Minibinder variants against a DUF4326 domain-containing protein

The target is a DUF4326 domain-containing protein.

Target sequence: MSERVQLRRARGWRKPEHTIIVSRPSRWGNPYPVRVYGRNQALRLYAEHLRQHPHVCSAIREELAGRNLACWCRLDEPCHADLLLCVARGIPLDALLDKPGEDEV

Starting binder: SEQAEIDRLWDLFFDMENELEDRKEFKEAFSDKEVDRVFEEAEDMTFDQFAAKMKSILAKFAAILQ

Folding the sequences together gives this model.
Amino acid sequence: MSERVQLRRARGWRKPEHTIIVSRPSRWGNPYPVRVYGRNQALRLYAEHLRQHPHVCSAIREELAGRNLACWCRLDEPCHADLLLCVARGIPLDALLDKPGEDEV
Amino acid sequence: SEQAEIDRLWDLFFDMENELEDRKEFKEAFSDKEVDRVFEEAEDMTFDQFAAKMKSILAKFAAILQ
């Protein structure tokens, strides 16, 4: 089952097998920085970006399905990798964004 | 591919950091703050800039190992 992976600088940490780094400058990176927009807005903008670019969504399904997706975000935070996983699994992006309990309350 | 190179360069970075983390020379040349700056700068780079920067850092890591 594909999952999020948090990239770590912990002693002895290694990236798991079948894992793709999706932080920038990867093509799978979020072009909307959290430091500029805040986490919720950066994710909303990325979701809209994905809706406007269906060829990117097709590539996500072809290339990222079955792979773990690694980025620097803590696993207890919403991340653009959650959106990528939803697209790879065929889950609507709005379903993820409508979970306010996972947004910083 | 660019993605494969990104994944390879990060794998090398983490592996070499694990080899170097106890070395005095490494701690003196690369503080945790400087390494964190690499992560921050990578988010604003193009692929070509990222690859060049990472190769430069990895070369410095290799020099410490020798």
């Amino acid at each position: 089952m594909s999952e999020r992976v948090q990239l770590r600088r912990a002693r002895g940490w290694r990236k798991p097998e079948h894992t793709i780094i999706v932080s920038r400058p990867s093509r799978w990176g979020n072009p909307y920085p959290v430091r500029v927009y805040g986490r919720n807005q950066a994710l909303r903008l990325y979701a809209e970006h994905l809706r406007q670019h269906p060829h990117v969504c097709s590539a996500i399904r072809e290339e990222l399905a079955g792979r773990n997706l690694a980025c620097w975000c803590r696993l207890d935070e919403p991340c653009h990798a959650d959106l990528l996983l939803c697209v790879a699994r065929g889950i609507p992006l709005d379903a993820l964004l409508d979970k306010p309990g996972e947004d910083e309350v | 591919s660019e993605q494969a190179e990104i994944d390879r360069l990060w794998d090398l970075f983490f592996d070499m950091e694990n080899e170097l983390e106890d070395r005095k020379e490494f701690k003196e040349a690369f503080s945790d703050k400087e390494v964190d700056r690499v992560f921050e700068e990578a988010e604003d780079m193009t692929f070509d800039q990222f690859a060049a920067k990472m190769k430069s850092i990895l070369a410095k890591f290799a020099a410490i190992l020798q």

Every structure here, and every gain, loss or tie, is a computational estimate rather than a measurement.

The starting binder serves as the reference until a candidate outranks it. The first mutation is D32N, in the binder's third helix, where the aspartate forms a salt bridge with target R9. The predicted effect is neutral, so the reference stays. Asparagine rests against R9 and hydrogen-bonds with it, which may make up for the lost charge pairing.

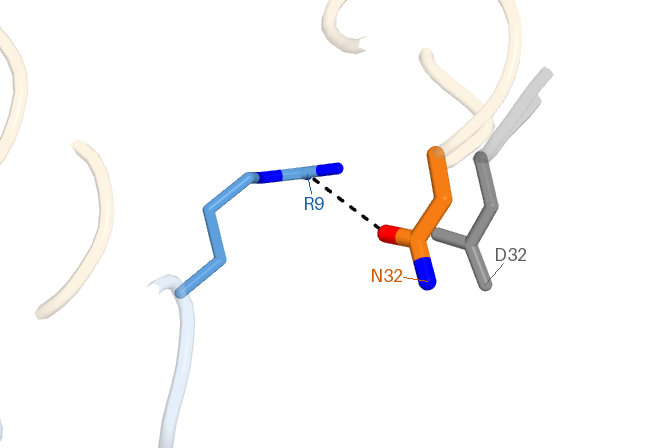
D32N beside target R9, with the old side chain in gray, the new one in orange and the target in blue. These views use one predicted model apiece and draw its polar contacts as dashes; the description keeps to bonds found in a majority of the models.

In the binder's first helix, E17V replaces another salt-bridge partner of target R9. This candidate ranks about level with the reference. Valine makes no lasting target contact, while binder E43 now touches target W72. The bridge from position 17 seems dispensable.

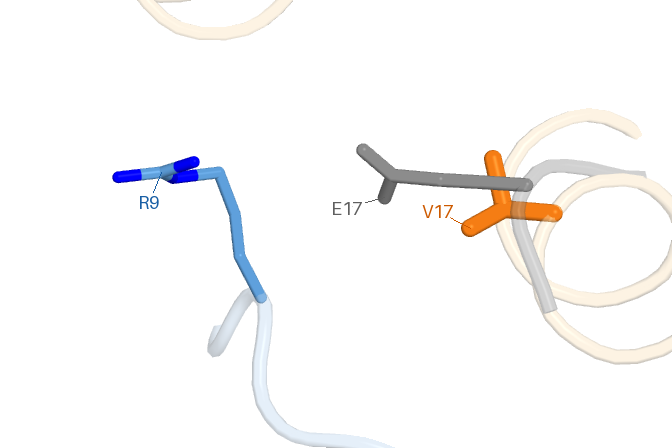
E17V with target R9.

I6T changes a first-helix isoleucine that lies against P25 and S26 in a target loop. The candidate is a far poorer predicted binder and is dropped. It cannot be placed reliably on the target, so there are no new contacts to read. Threonine is smaller and more polar, and probably covers the nonpolar proline ring less well.

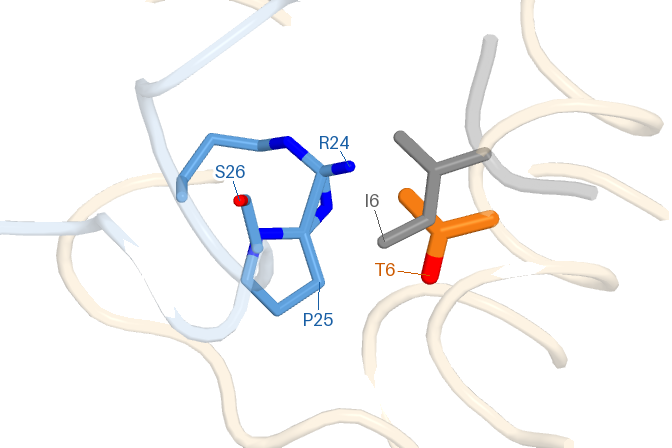
I6T with target R24, P25 and S26.

E21R reverses a charge at the end of the first helix, where glutamate leans on target R11 and forms a salt bridge with it. The candidate ranks higher and becomes the reference. Arginine still lies along R11 and adds a hydrogen bond to the backbone of target R9. That bond, within reach of a long side chain rich in donors, may outweigh the cost of bringing like charges together.

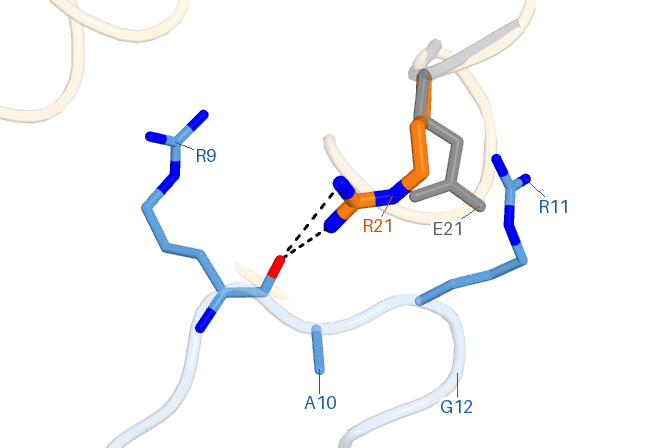
E21R with target R9, A10, R11 and G12.

D15E lengthens a first-helix acid that only grazes target R14 in this reference. The ranking hardly moves. Glutamate also just brushes R14, and binder E43 loses its salt bridge to target R24. With the same charge and a similarly faint contact, the extra length appears to offer little.

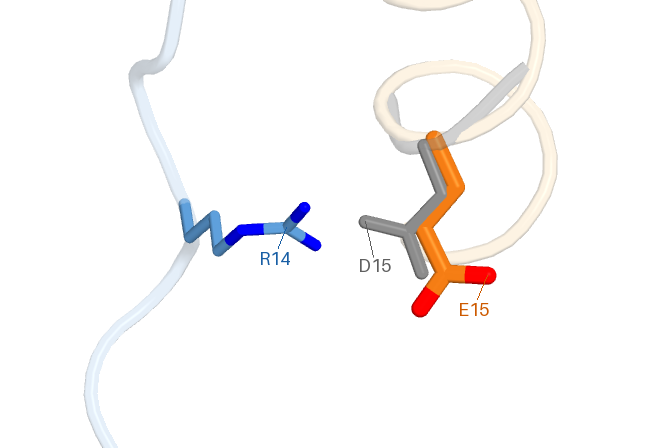
D15E with target R14.

T46S removes a methyl group from a binder loop residue in marginal contact with target P25. The candidate is comparable to the reference by the score. Serine is just as peripheral, which probably explains why the methyl is not missed.

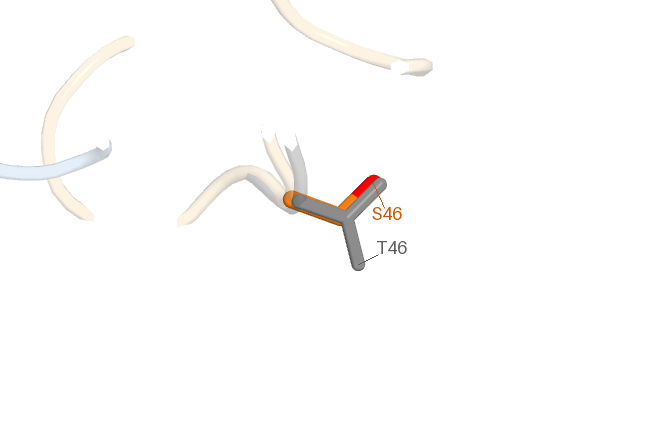
T46S, with no target residue near enough to draw.

V35L enlarges a third-helix side chain that rests on target R9. The predicted effect is strongly positive, and the mutation joins E21R in the reference. Leucine keeps that contact, and binder F13 now also settles against R9, although the bridge from binder E43 to target R24 is lost. Arginine has a nonpolar stem beneath its charged tip, and the leucine and phenylalanine may together enclose it more snugly.

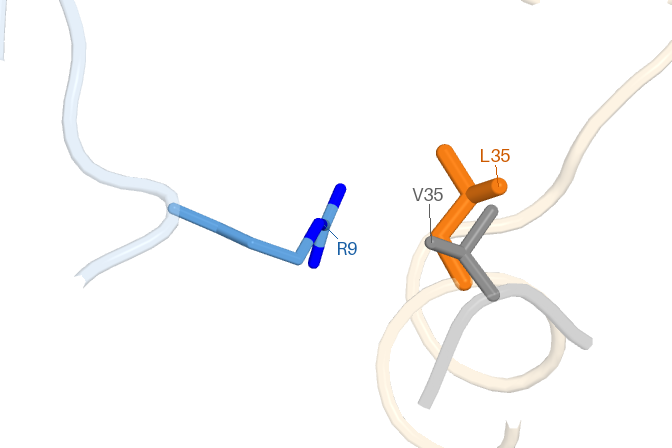
V35L with target R9.

One helical turn along, F39P replaces a phenylalanine that sits against target W72. This candidate is superior by the score, so F39P is carried forward too. Proline still meets W72, and binder E43 regains its bridge to target R24. Proline usually strains a helix, but here its compact ring may suit the tryptophan's flat face, or a local bend may position E43 better.

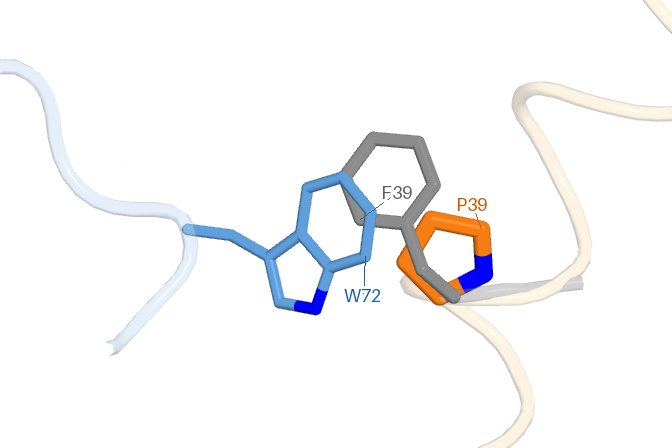
F39P with target W72.

D36Q swaps a third-helix aspartate, salt-bridged to target R9, for a neutral amide. The two designs rank about equally. Glutamine hydrogen-bonds to R9, while binder L35 loses its contact with that arginine. As at position 32, an uncharged polar partner seems an adequate substitute.

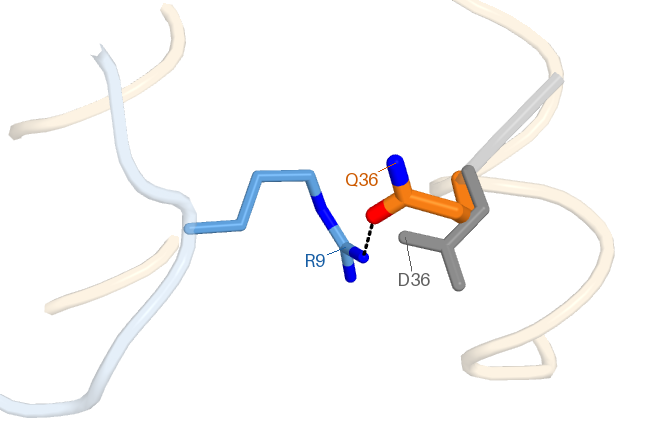
D36Q with target R9.

M45Y puts an aromatic ring in a binder loop, where methionine only skims target P25. There is no appreciable predicted effect. Tyrosine skims P25 as well, suggesting that the added bulk finds little target surface to use.

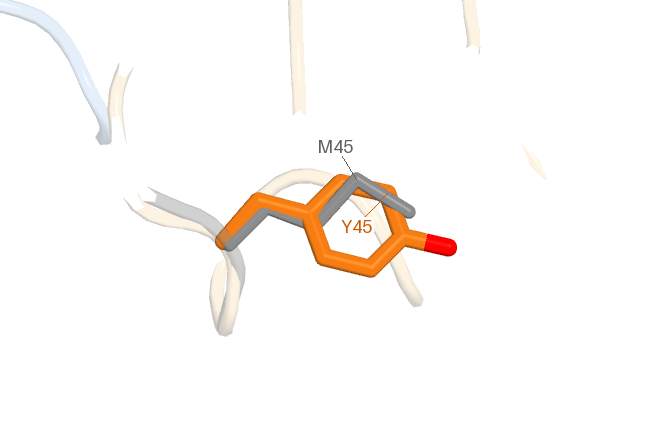
M45Y, with no target residue close enough to show.

D36W returns to the binder aspartate paired with target R9, this time with a large aromatic side chain. The candidate is about as good a predicted binder as the reference, which keeps D36. Tryptophan lies against target R9 and W72, apparently an even trade for the salt bridge. An acid, an amide and an aromatic ring all fare alike here.

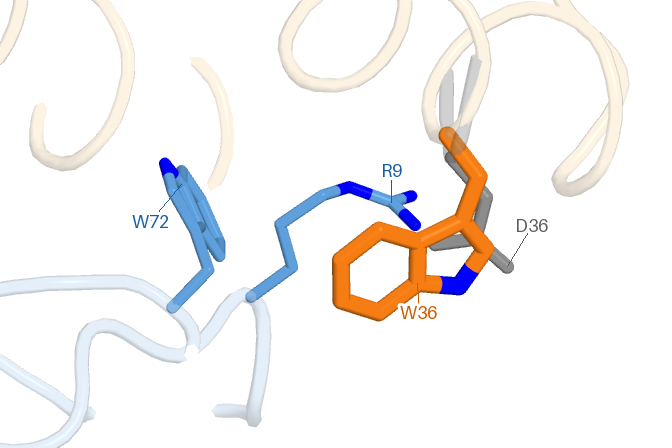
D36W with target R9 and W72.

D15Y replaces a first-helix aspartate that, in the current reference, forms a salt bridge with target R14. The result is a near tie. Tyrosine finds no stable contact with the target. Since the bridge comes and goes between references, it probably contributes little.

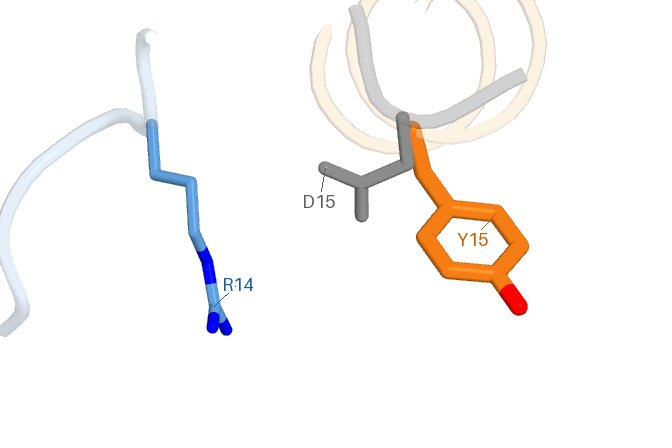
D15Y with target R14.

W10L shrinks a first-helix tryptophan that touches both I21, on a target strand, and target W72. The candidate ranks lower and is set aside. Leucine reaches only I21. Binder I6 now touches I21 too, and binder E43 loses its bridge to target R24. The likely problem is that leucine cannot span the nonpolar surface that the broad indole ring covers.

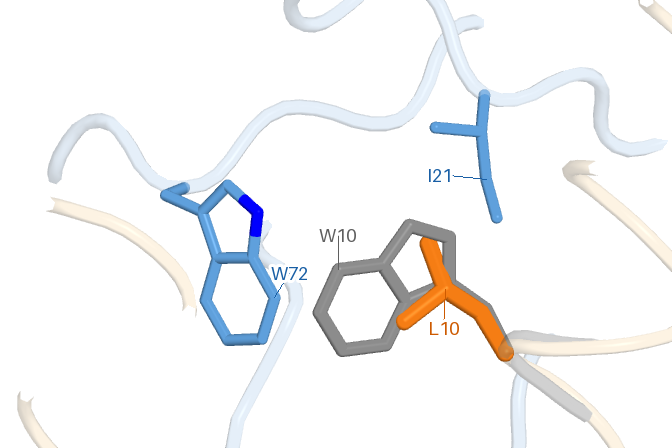
W10L with target I21 and W72.

F14L alters the first-helix phenylalanine nestled among target L7, R8, W13 and W72. Its predicted effect is negligible. Leucine contacts target R9 and W13, and binder N18 no longer rests against target G12. A smaller nonpolar side chain seems sufficient here, even without reaching W72.

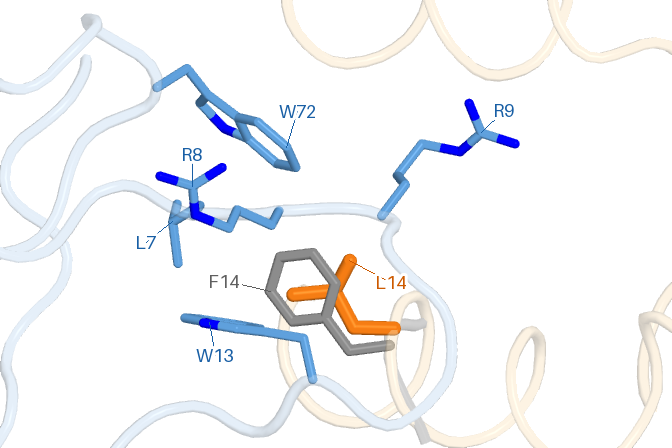
F14L with target L7, R8, R9, W13 and W72.

In the loop after the binder's first helix, D22N neutralizes an aspartate that pairs with target R11. The candidate ranks alongside the reference. Asparagine hydrogen-bonds to R11, and binder D44 gains a salt bridge to target R24, either of which may offset the lost pairing.

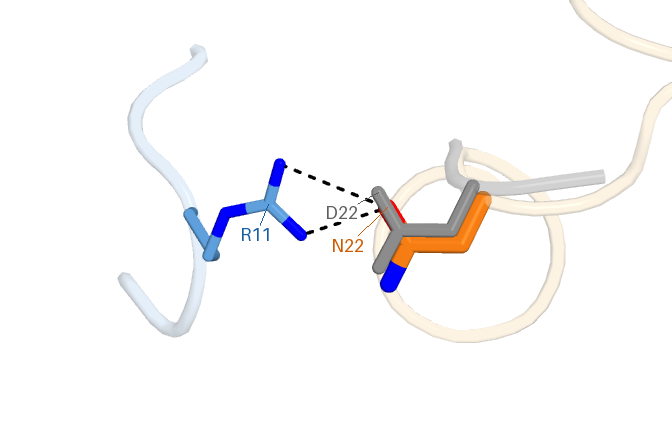
D22N with target R11.

F14Y adds a hydroxyl to the binder ring that contacts target L7, R8, W13 and W72. This candidate is far inferior by the score, and F14 stays. Tyrosine keeps the first three contacts and exchanges W72 for target R9. Leucine also gives up W72 without a penalty, so that loss alone does not explain the drop. More plausibly, the hydroxyl is crowded or buried without a hydrogen-bond partner.

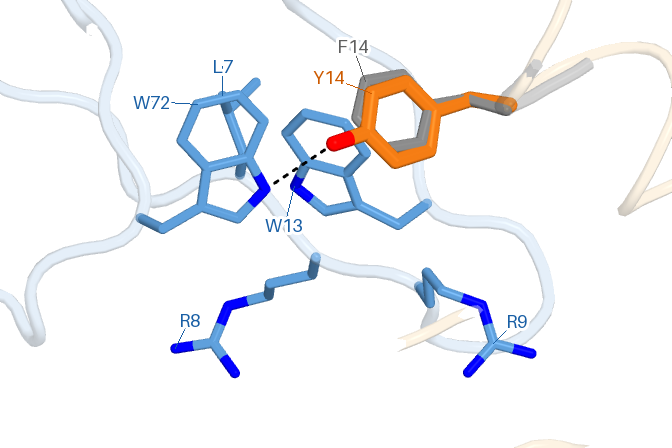
F14Y with target L7, R8, R9, W13 and W72.

A63K adds a positive charge to the binder's fourth helix, at an alanine with no persistent target contact. The ranking is essentially unchanged. Lysine does not engage the target either, as expected for a position away from the interface.

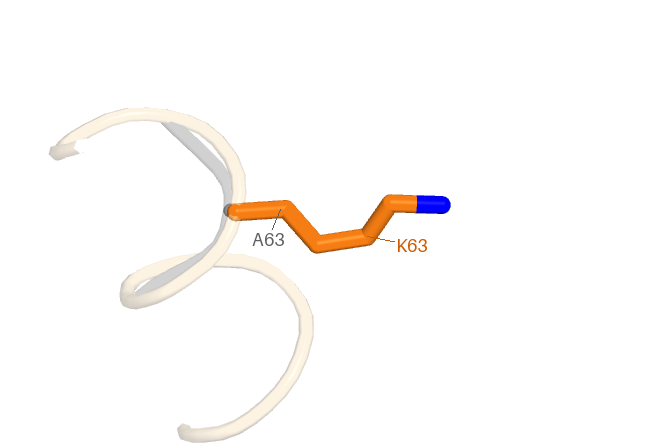
A63K, with no target residue within drawing range.

F14M puts a flexible side chain in place of the binder ring lying among target L7, R8, W13 and W72. The predicted effect is neutral, and the reference stands. Methionine keeps all of those contacts except R8, while binder N18 stops resting on target G12. Taken with leucine and tyrosine, this suggests that being nonpolar matters more here than being aromatic.

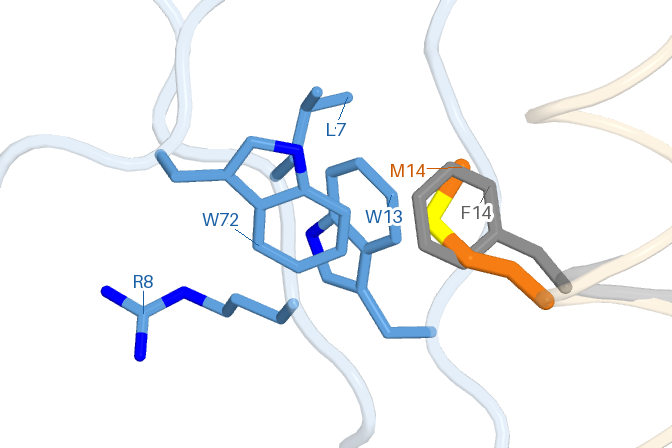
F14M with target L7, R8, W13 and W72.

The best design in the series carries E21R, V35L and F39P. It ranks far higher than the starting binder, and its interface is predicted with confidence.

Final binder: SEQAEIDRLWDLFFDMENELRDRKEFKEAFSDKELDRVPEEAEDMTFDQFAAKMKSILAKFAAILQ

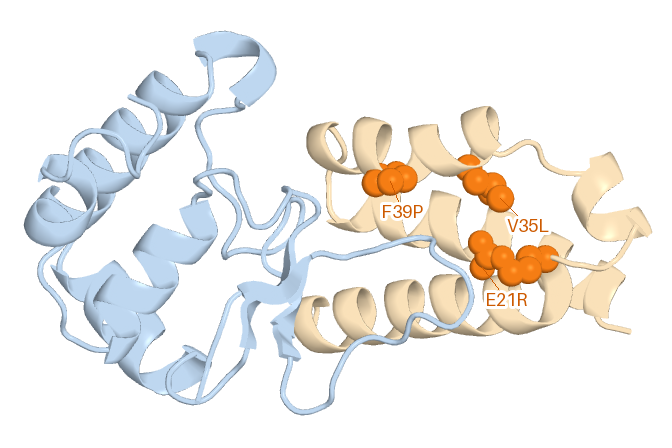
The final complex, with the target in pale blue, the binder in pale orange and the side chains from E21R, V35L and F39P as orange spheres.

Against this target, the predictions favor a nonpolar stripe along the binder's first helix. It runs from isoleucine at position 6, over target P25 and S26, through tryptophan at 10, spanning target I21 and W72, to phenylalanine, leucine or methionine at 14, against target W13. Binder Q3, D7 and N18 add hydrogen bonds to the target backbone, though no mutation tests their worth.

Around target R9, the predictions favor arginine at binder position 21 to reach the backbone, and leucine over valine at 35. At 39, facing target W72, they prefer proline to phenylalanine. The salt bridges from binder positions 15, 17, 22, 32 and 36 can each be given up singly at little predicted cost, and the peripheral positions 45, 46 and 63 tolerate the mutations tried. The changes to avoid lie in the nonpolar stripe: a smaller, polar residue at 6, a side chain too short to span the site at 10, and a hydroxyl on the ring at 14.